The target is a bacterial YqcC-like domain-containing protein.

Target sequence: MNPTEQPQDGEIAGNPYDELRALLARLEATMKAADLWRMDTPSPQAFMSVEPFCVDRMDMGQWLRFVFIARLQALCDARAPFPAKCEVAPAIEAWLKDARPERRVAMTEVIREIDTLITTH

Starting nanobody (VHH) sequence: EVKLVESGGGLVQPGGSLRLSCAASGRTDDIHITGWYRQTPGKQRDLVAGIFRDGSTFYGDSVKGRFTISRDNTKNTVYLQMNSLKPEDTAVYYCAAVQHDAFTGLAERYWGQGTQVTVSS

Predicted starting complex, target first:
Amino acid sequence: MNPTEQPQDGEIAGNPYDELRALLARLEATMKAADLWRMDTPSPQAFMSVEPFCVDRMDMGQWLRFVFIARLQALCDARAPFPAKCEVAPAIEAWLKDARPERRVAMTEVIREIDTLITTH
Amino acid sequence: EVKLVESGGGLVQPGGSLRLSCAASGRTDDIHITGWYRQTPGKQRDLVAGIFRDGSTFYGDSVKGRFTISRDNTKNTVYLQMNSLKPEDTAVYYCAAVQHDAFTGLAERYWGQGTQVTVSS
């Protein structure tokens, strides 16, 4: 597909998939530090939800781990094209609006960086 | 956009078997769960079985032990093996897929056209 596997500018500017992997690792660490890393997998039926963020069938921590991170990791693994828009940070900020400020800021900041990387790439 | 096409319906005697197929095309990489529903005239569609991205499955109570859902990822096709069929299983069977957009949090359900299953002596 790419007969020249040596992109002239991309290697120096960083691989966007490697940048995304680093942000996902930071998101996981941030969730663990904030005690938001859910161990319990949603029931299979929860994924039949058609509500935004599956709000009727799972909580946002489950959505982040089992939908968002899982999908973005698969995107990196397949080197699939980035979509034109990623806009998850506002929902996370709303979810955590009553949380301790340092937890809310840390979570919102990493999700905003992911949103920006995907949307501007 | 996802397109679903069912096949395999037909007429069968009580105690018989049928295998339904649901072939998916389009943007199938974001599908989290594919399921089968069935509908008799004048009633809502009832969930029969589902298979989720990691291969785990679930079944409605009335079909447990008799129906098996499976997936062939190389063909983007989901199957419903229906054994020990009863007249009460007579219905139009619909394939449905739920796509969760991890980048916006929005979800969408797609339906196939339906395939008739008739169990009669």

All structures and binding outcomes described here are computed predictions, not measurements.

What happens if the binder's CDR3 changes from F to Y at position 103? F103 nestles among the target's L72, L75, P83, C86 and I118, and its backbone hydrogen-bonds to that of E87.

Predicted affinity is about the same, so the starting design remains the running best. Tyrosine keeps all these contacts except I118, which suggests that the shared aromatic ring does the work and the hydroxyl adds little.

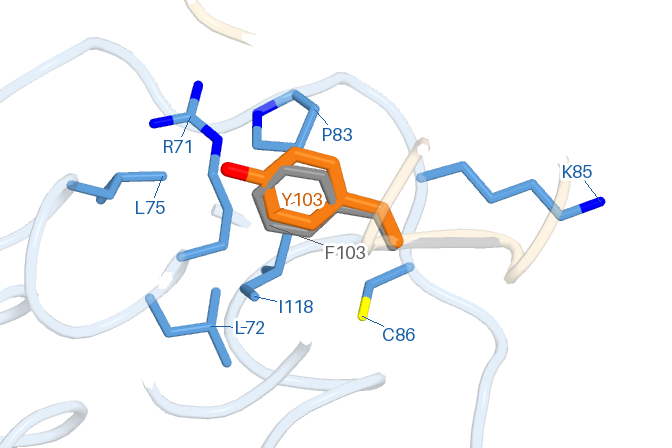
F to Y at position 103, with the old side chain gray, the new one orange, and target residues including L72, L75 and I118 blue. Each close-up shows one of several predicted models, with close polar atoms joined by dashes; the discussion ignores those that don't recur across predictions.

How does E to Y at position 108 fare, given that this CDR3 glutamate only grazes the target's V50?

The modelled interaction is essentially unchanged, and E108 stays. Tyrosine also only grazes V50, so its ring probably has little to rest against. Elsewhere, the binder's H100 loses contact with the target's C54.

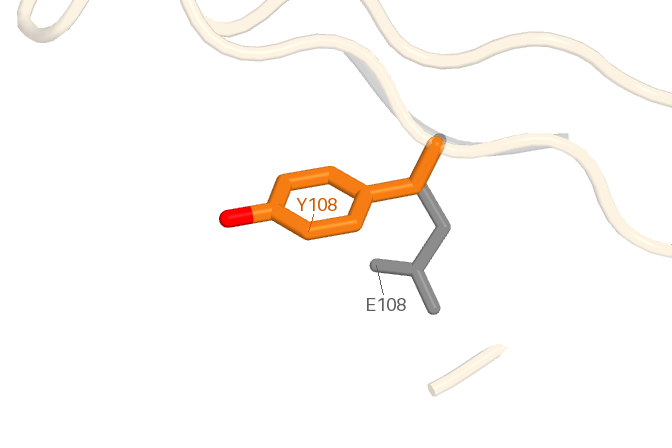
E to Y at position 108, with no target residue near enough to draw.

In CDR1, H32 rests against the target's F47. What follows from H to D at position 32?

The modelled interaction gets stronger, and this mutant becomes the running best. Aspartate gives up F47 and lightly touches the target's R71, whose positive charge may favor an acid nearby. Other shifts could matter too: the binder's L47 meets the target's Q45, while its F58 and H100 lose the target's M48 and C54, respectively.

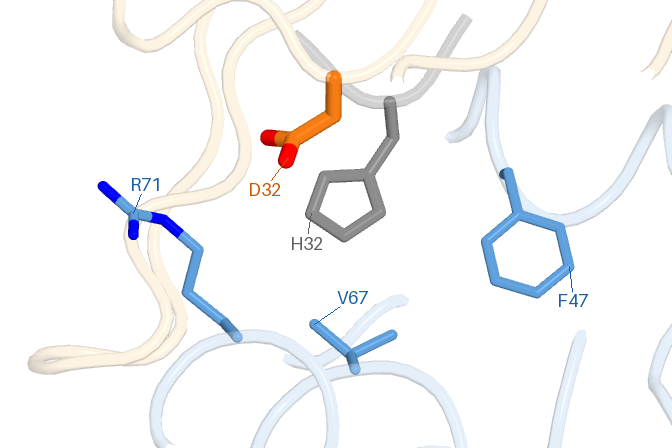
H to D at position 32, with the target's F47, V67 and R71.

Next door, the binder's I33 lies against the target's F47 and M48. Does I to V at position 33 make a difference?

The two are about level by the score, so isoleucine is retained. Valine reaches both residues, and apparently a slightly smaller hydrophobic side chain serves as well. Among the surrounding shifts, the binder's F58 gains contact with the target's Q45 and M48.

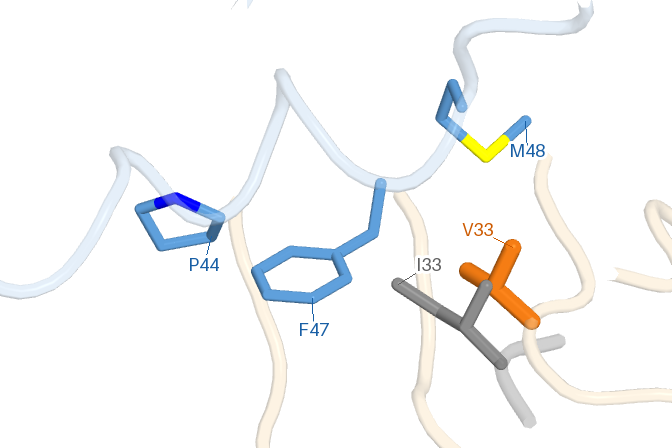
I to V at position 33, with the target's P44, F47 and M48.

What is the effect of Q to H at position 99, a CDR3 site with no consistent target contact?

Predicted affinity is higher, and H99 joins D32 in the running best. Histidine makes no lasting contact either, and the binder's A102 loses the target's F68. The contacts do not explain the gain, though an effect on loop shape is possible.

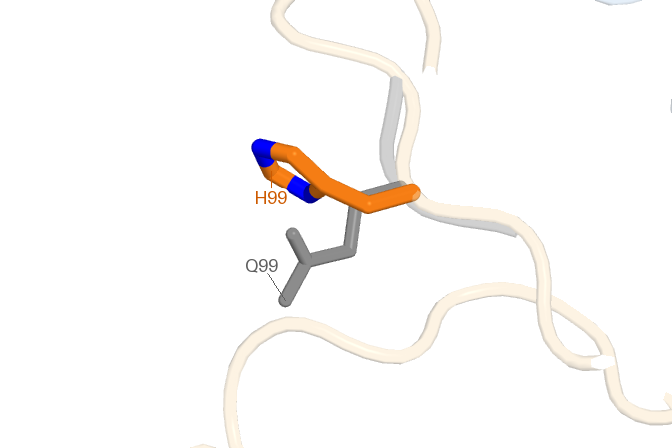
Q to H at position 99, with no target residue near enough to draw.

Suppose CDR3 takes both H to V at position 100 and T to G at position 104. H100 hydrogen-bonds to the backbone of the target's F47, and T104 brushes the target's F53, E87 and V88. How does the mutant compare?

It is far inferior by the score and is dropped. The model cannot place it reliably on the target. Valine's side chain cannot make the hydrogen bond, and glycine may loosen the loop, but the two effects cannot be separated.

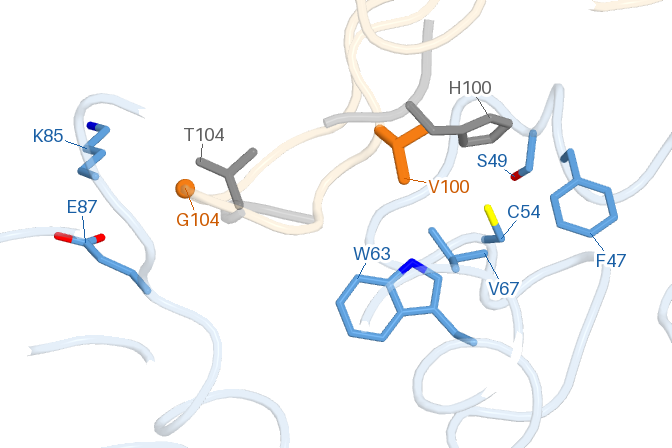
H to V at position 100 and T to G at position 104, with target residues including F47, V67 and E87.

What about T to A at position 57 together with L to E at position 106? T57, in CDR2, has no regular partner on the target, while L106, in CDR3, leans on the target's P52.

Predicted affinity hardly moves, and neither change is kept. Neither new residue holds a target contact, so the P52 contact seems dispensable, perhaps because it lies at an edge where glutamate can face water.

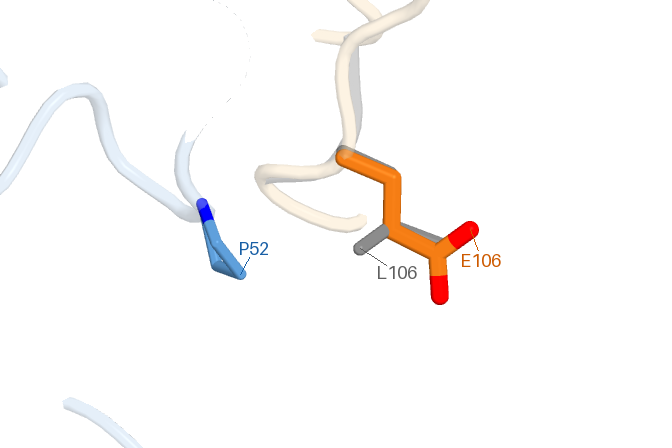
L to E at position 106, with the target's P52.

The binder's F52, in CDR2, contacts the target's P44 and F47, and its G105, in CDR3, forms a backbone-to-backbone hydrogen bond with the target's F53. What comes of F to G at position 52 plus G to L at position 105?

The modelled interaction gets much weaker, and the running best stands. G52 has no stable contact, while L105 meets the target's F53 and W63 without the backbone bond. Despite some new contacts elsewhere, the binder's F103 loses the target's L75 and I118. Removing the ring, displacing CDR3, or both could be responsible.

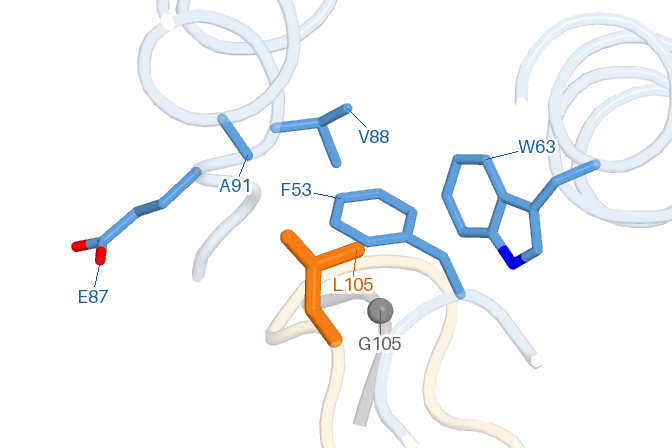
G to L at position 105, with target residues including F53, W63 and V88.

How does the binder respond to F to W at position 103 with R to L at position 109? F103 occupies its hydrophobic pocket, while R109, also in CDR3, lies against the target's V50 and hydrogen-bonds to the backbone of M48.

The pair is computed to be strongly unfavorable and is set aside. Tryptophan keeps most of the pocket contacts, gaining the target's R71 but losing I118. Leucine retains V50 but not the hydrogen bond. The larger ring may fit poorly, or the missing bond may be the main cost.

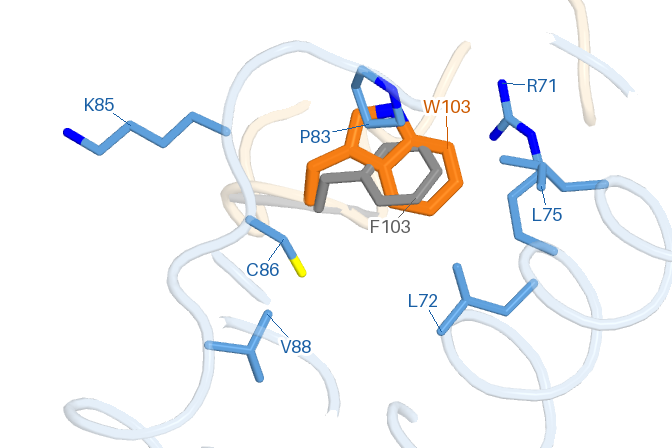
F to W at position 103, with target residues including R71, L72 and L75.

What results from I to E at position 33 and H to D at position 100? The isoleucine contacts the target's F47 and M48, and the histidine bonds to the backbone of F47.

Predicted affinity is much lower, so both changes are discarded. No dependable bound arrangement emerges. Plausibly, charges are costly to bury beside these nonpolar residues, and aspartate cannot donate a hydrogen bond as histidine can. Either change might dominate.

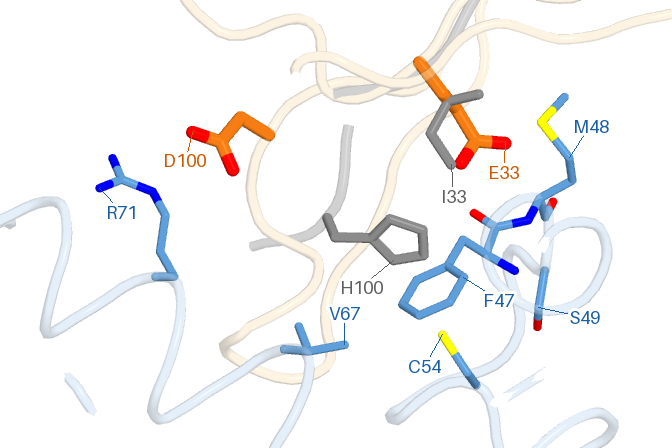
I to E at position 33 and H to D at position 100, overlaid on the running best's pose, with target residues including F47 and M48.

Where does a mutant with F to H at position 103 and G to D at position 105 rank? The phenylalanine sits in the pocket around the target's L72 and L75, and the glycine pairs with the backbone of the target's F53.

By the score it is greatly inferior, and it is not carried forward. Its placement is too uncertain for contacts to be read. Histidine may be too polar for the pocket, and aspartate may crowd the space that glycine leaves free.

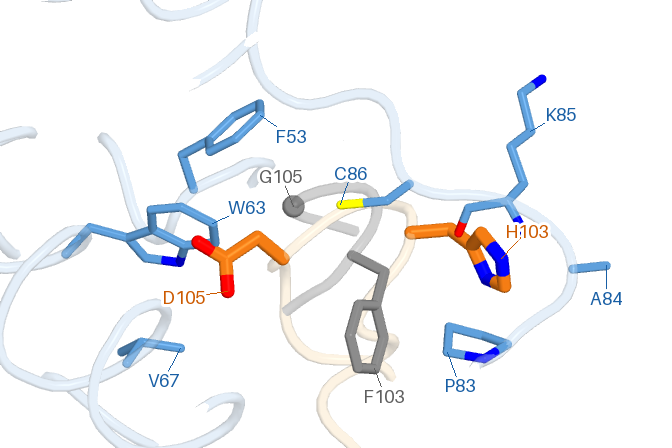
F to H at position 103 and G to D at position 105, overlaid on the running best's pose, with target residues including F53, W63 and P83.

In the running best, D30 of CDR1 has no persistent contact, although it forms a salt bridge with the target's R71 in the starting design. The binder's T104 skims the target's F53, E87 and V88. What do D to I at position 30 and T to I at position 104 do together?

They are computed to be favorable, and both enter the running best. I30 has no settled contact, I104 skims the target's F53, K85 and E87, and the binder's F103 now also reaches R71. The loop may seat better, but the contacts explain little, and neither change can be credited alone.

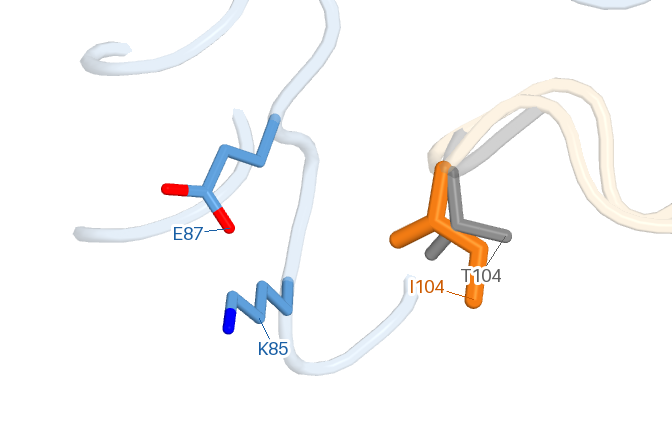
T to I at position 104, with the target's K85 and E87.

What if H to R at position 100 accompanies R to H at position 109? H100 now has hydrogen bonds to the target's F47 and R71, while R109 still engages the target's M48 backbone and V50.

The modelled interaction becomes far weaker, leaving the running best in place. Yet all those contacts survive, and R100 adds a bond to the backbone of the target's S49 and a contact with V67. The contacts do not account for the loss, though fitting a long, charged side chain near R71 may carry a cost.

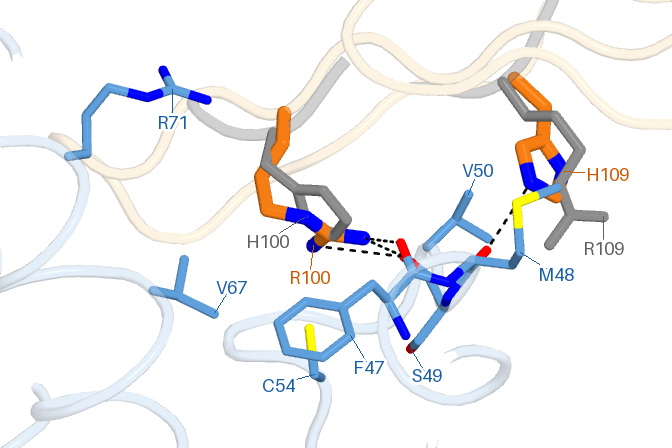
H to R at position 100 and R to H at position 109, with target residues including F47, M48, V50 and R71.

Does E to L at position 108 matter, where the binder's glutamate has only a glancing contact with the target's V50?

Predicted affinity stays about level, and glutamate remains. Leucine, like tyrosine before it, scarcely reaches V50, suggesting a peripheral site that accepts quite different side chains.

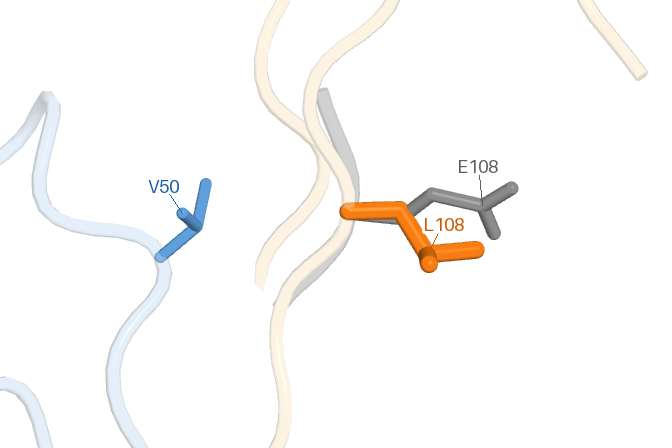
E to L at position 108, with the target's V50.

What does G to E at position 105 do on its own, at the site where the binder's backbone pairs with that of the target's F53?

The change is computed to be highly unfavorable and is rejected, with no trustworthy bound structure. Leucine and aspartate here also appear in much poorer mutants, but this one isolates the position. Since the replacements include both nonpolar and acidic residues, the likely requirement is glycine's small size or backbone freedom.

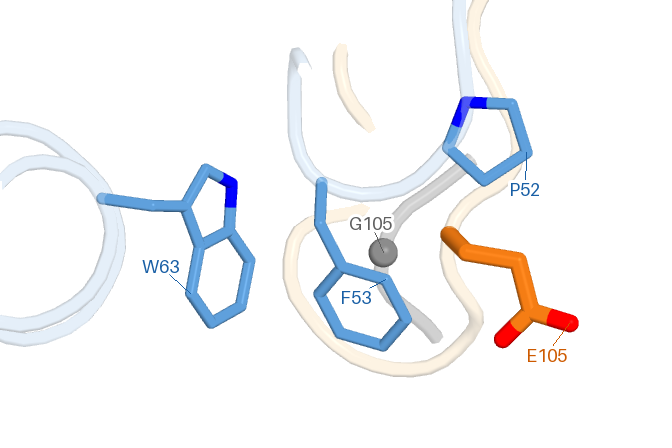
G to E at position 105, with the target's P52, F53 and W63.

The best design overall carries D to I at position 30, H to D at position 32, Q to H at position 99 and T to I at position 104. Its predicted affinity is far higher than that of the starting design, and its interface is modelled with confidence.

Final sequence: EVKLVESGGGLVQPGGSLRLSCAASGRTDIIDITGWYRQTPGKQRDLVAGIFRDGSTFYGDSVKGRFTISRDNTKNTVYLQMNSLKPEDTAVYYCAAVHHDAFIGLAERYWGQGTQVTVSS

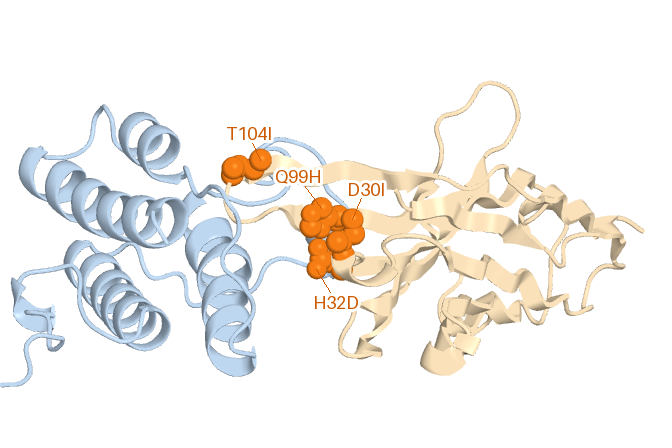
The final complex, with the target pale blue, the binder pale orange, and side chains that differ from the start as orange spheres.

For this target, the predictions favor a binder that covers two hydrophobic areas. The pocket formed by the target's L72, L75, P83, C86 and I118 takes an aromatic ring from binder position 103, with phenylalanine and tyrosine about equal. The patch around the target's P44, F47 and M48 meets the binder's I33, Y37, L47, F52, F58 and V98, with valine also tolerated at 33.

Around these areas, the predictions favor glycine at binder position 105 for backbone pairing with the target's F53, and H100 and R109 for hydrogen bonds to the target's backbone at F47 and M48. They also favor aspartate at 32, which forms a salt bridge with the target's R71 in the final design. The binder's H99 and the pair I30 and I104 are preferred for less clear reasons, while 108, and apparently 57 and 106, allow variety.

The clearest thing to avoid is replacing glycine at 105. Evidence from paired changes also argues against acids at 33 and 100, removing the ring at 52, histidine or tryptophan at 103, and replacing H100 or R109, even when the substitute makes additional modelled contacts.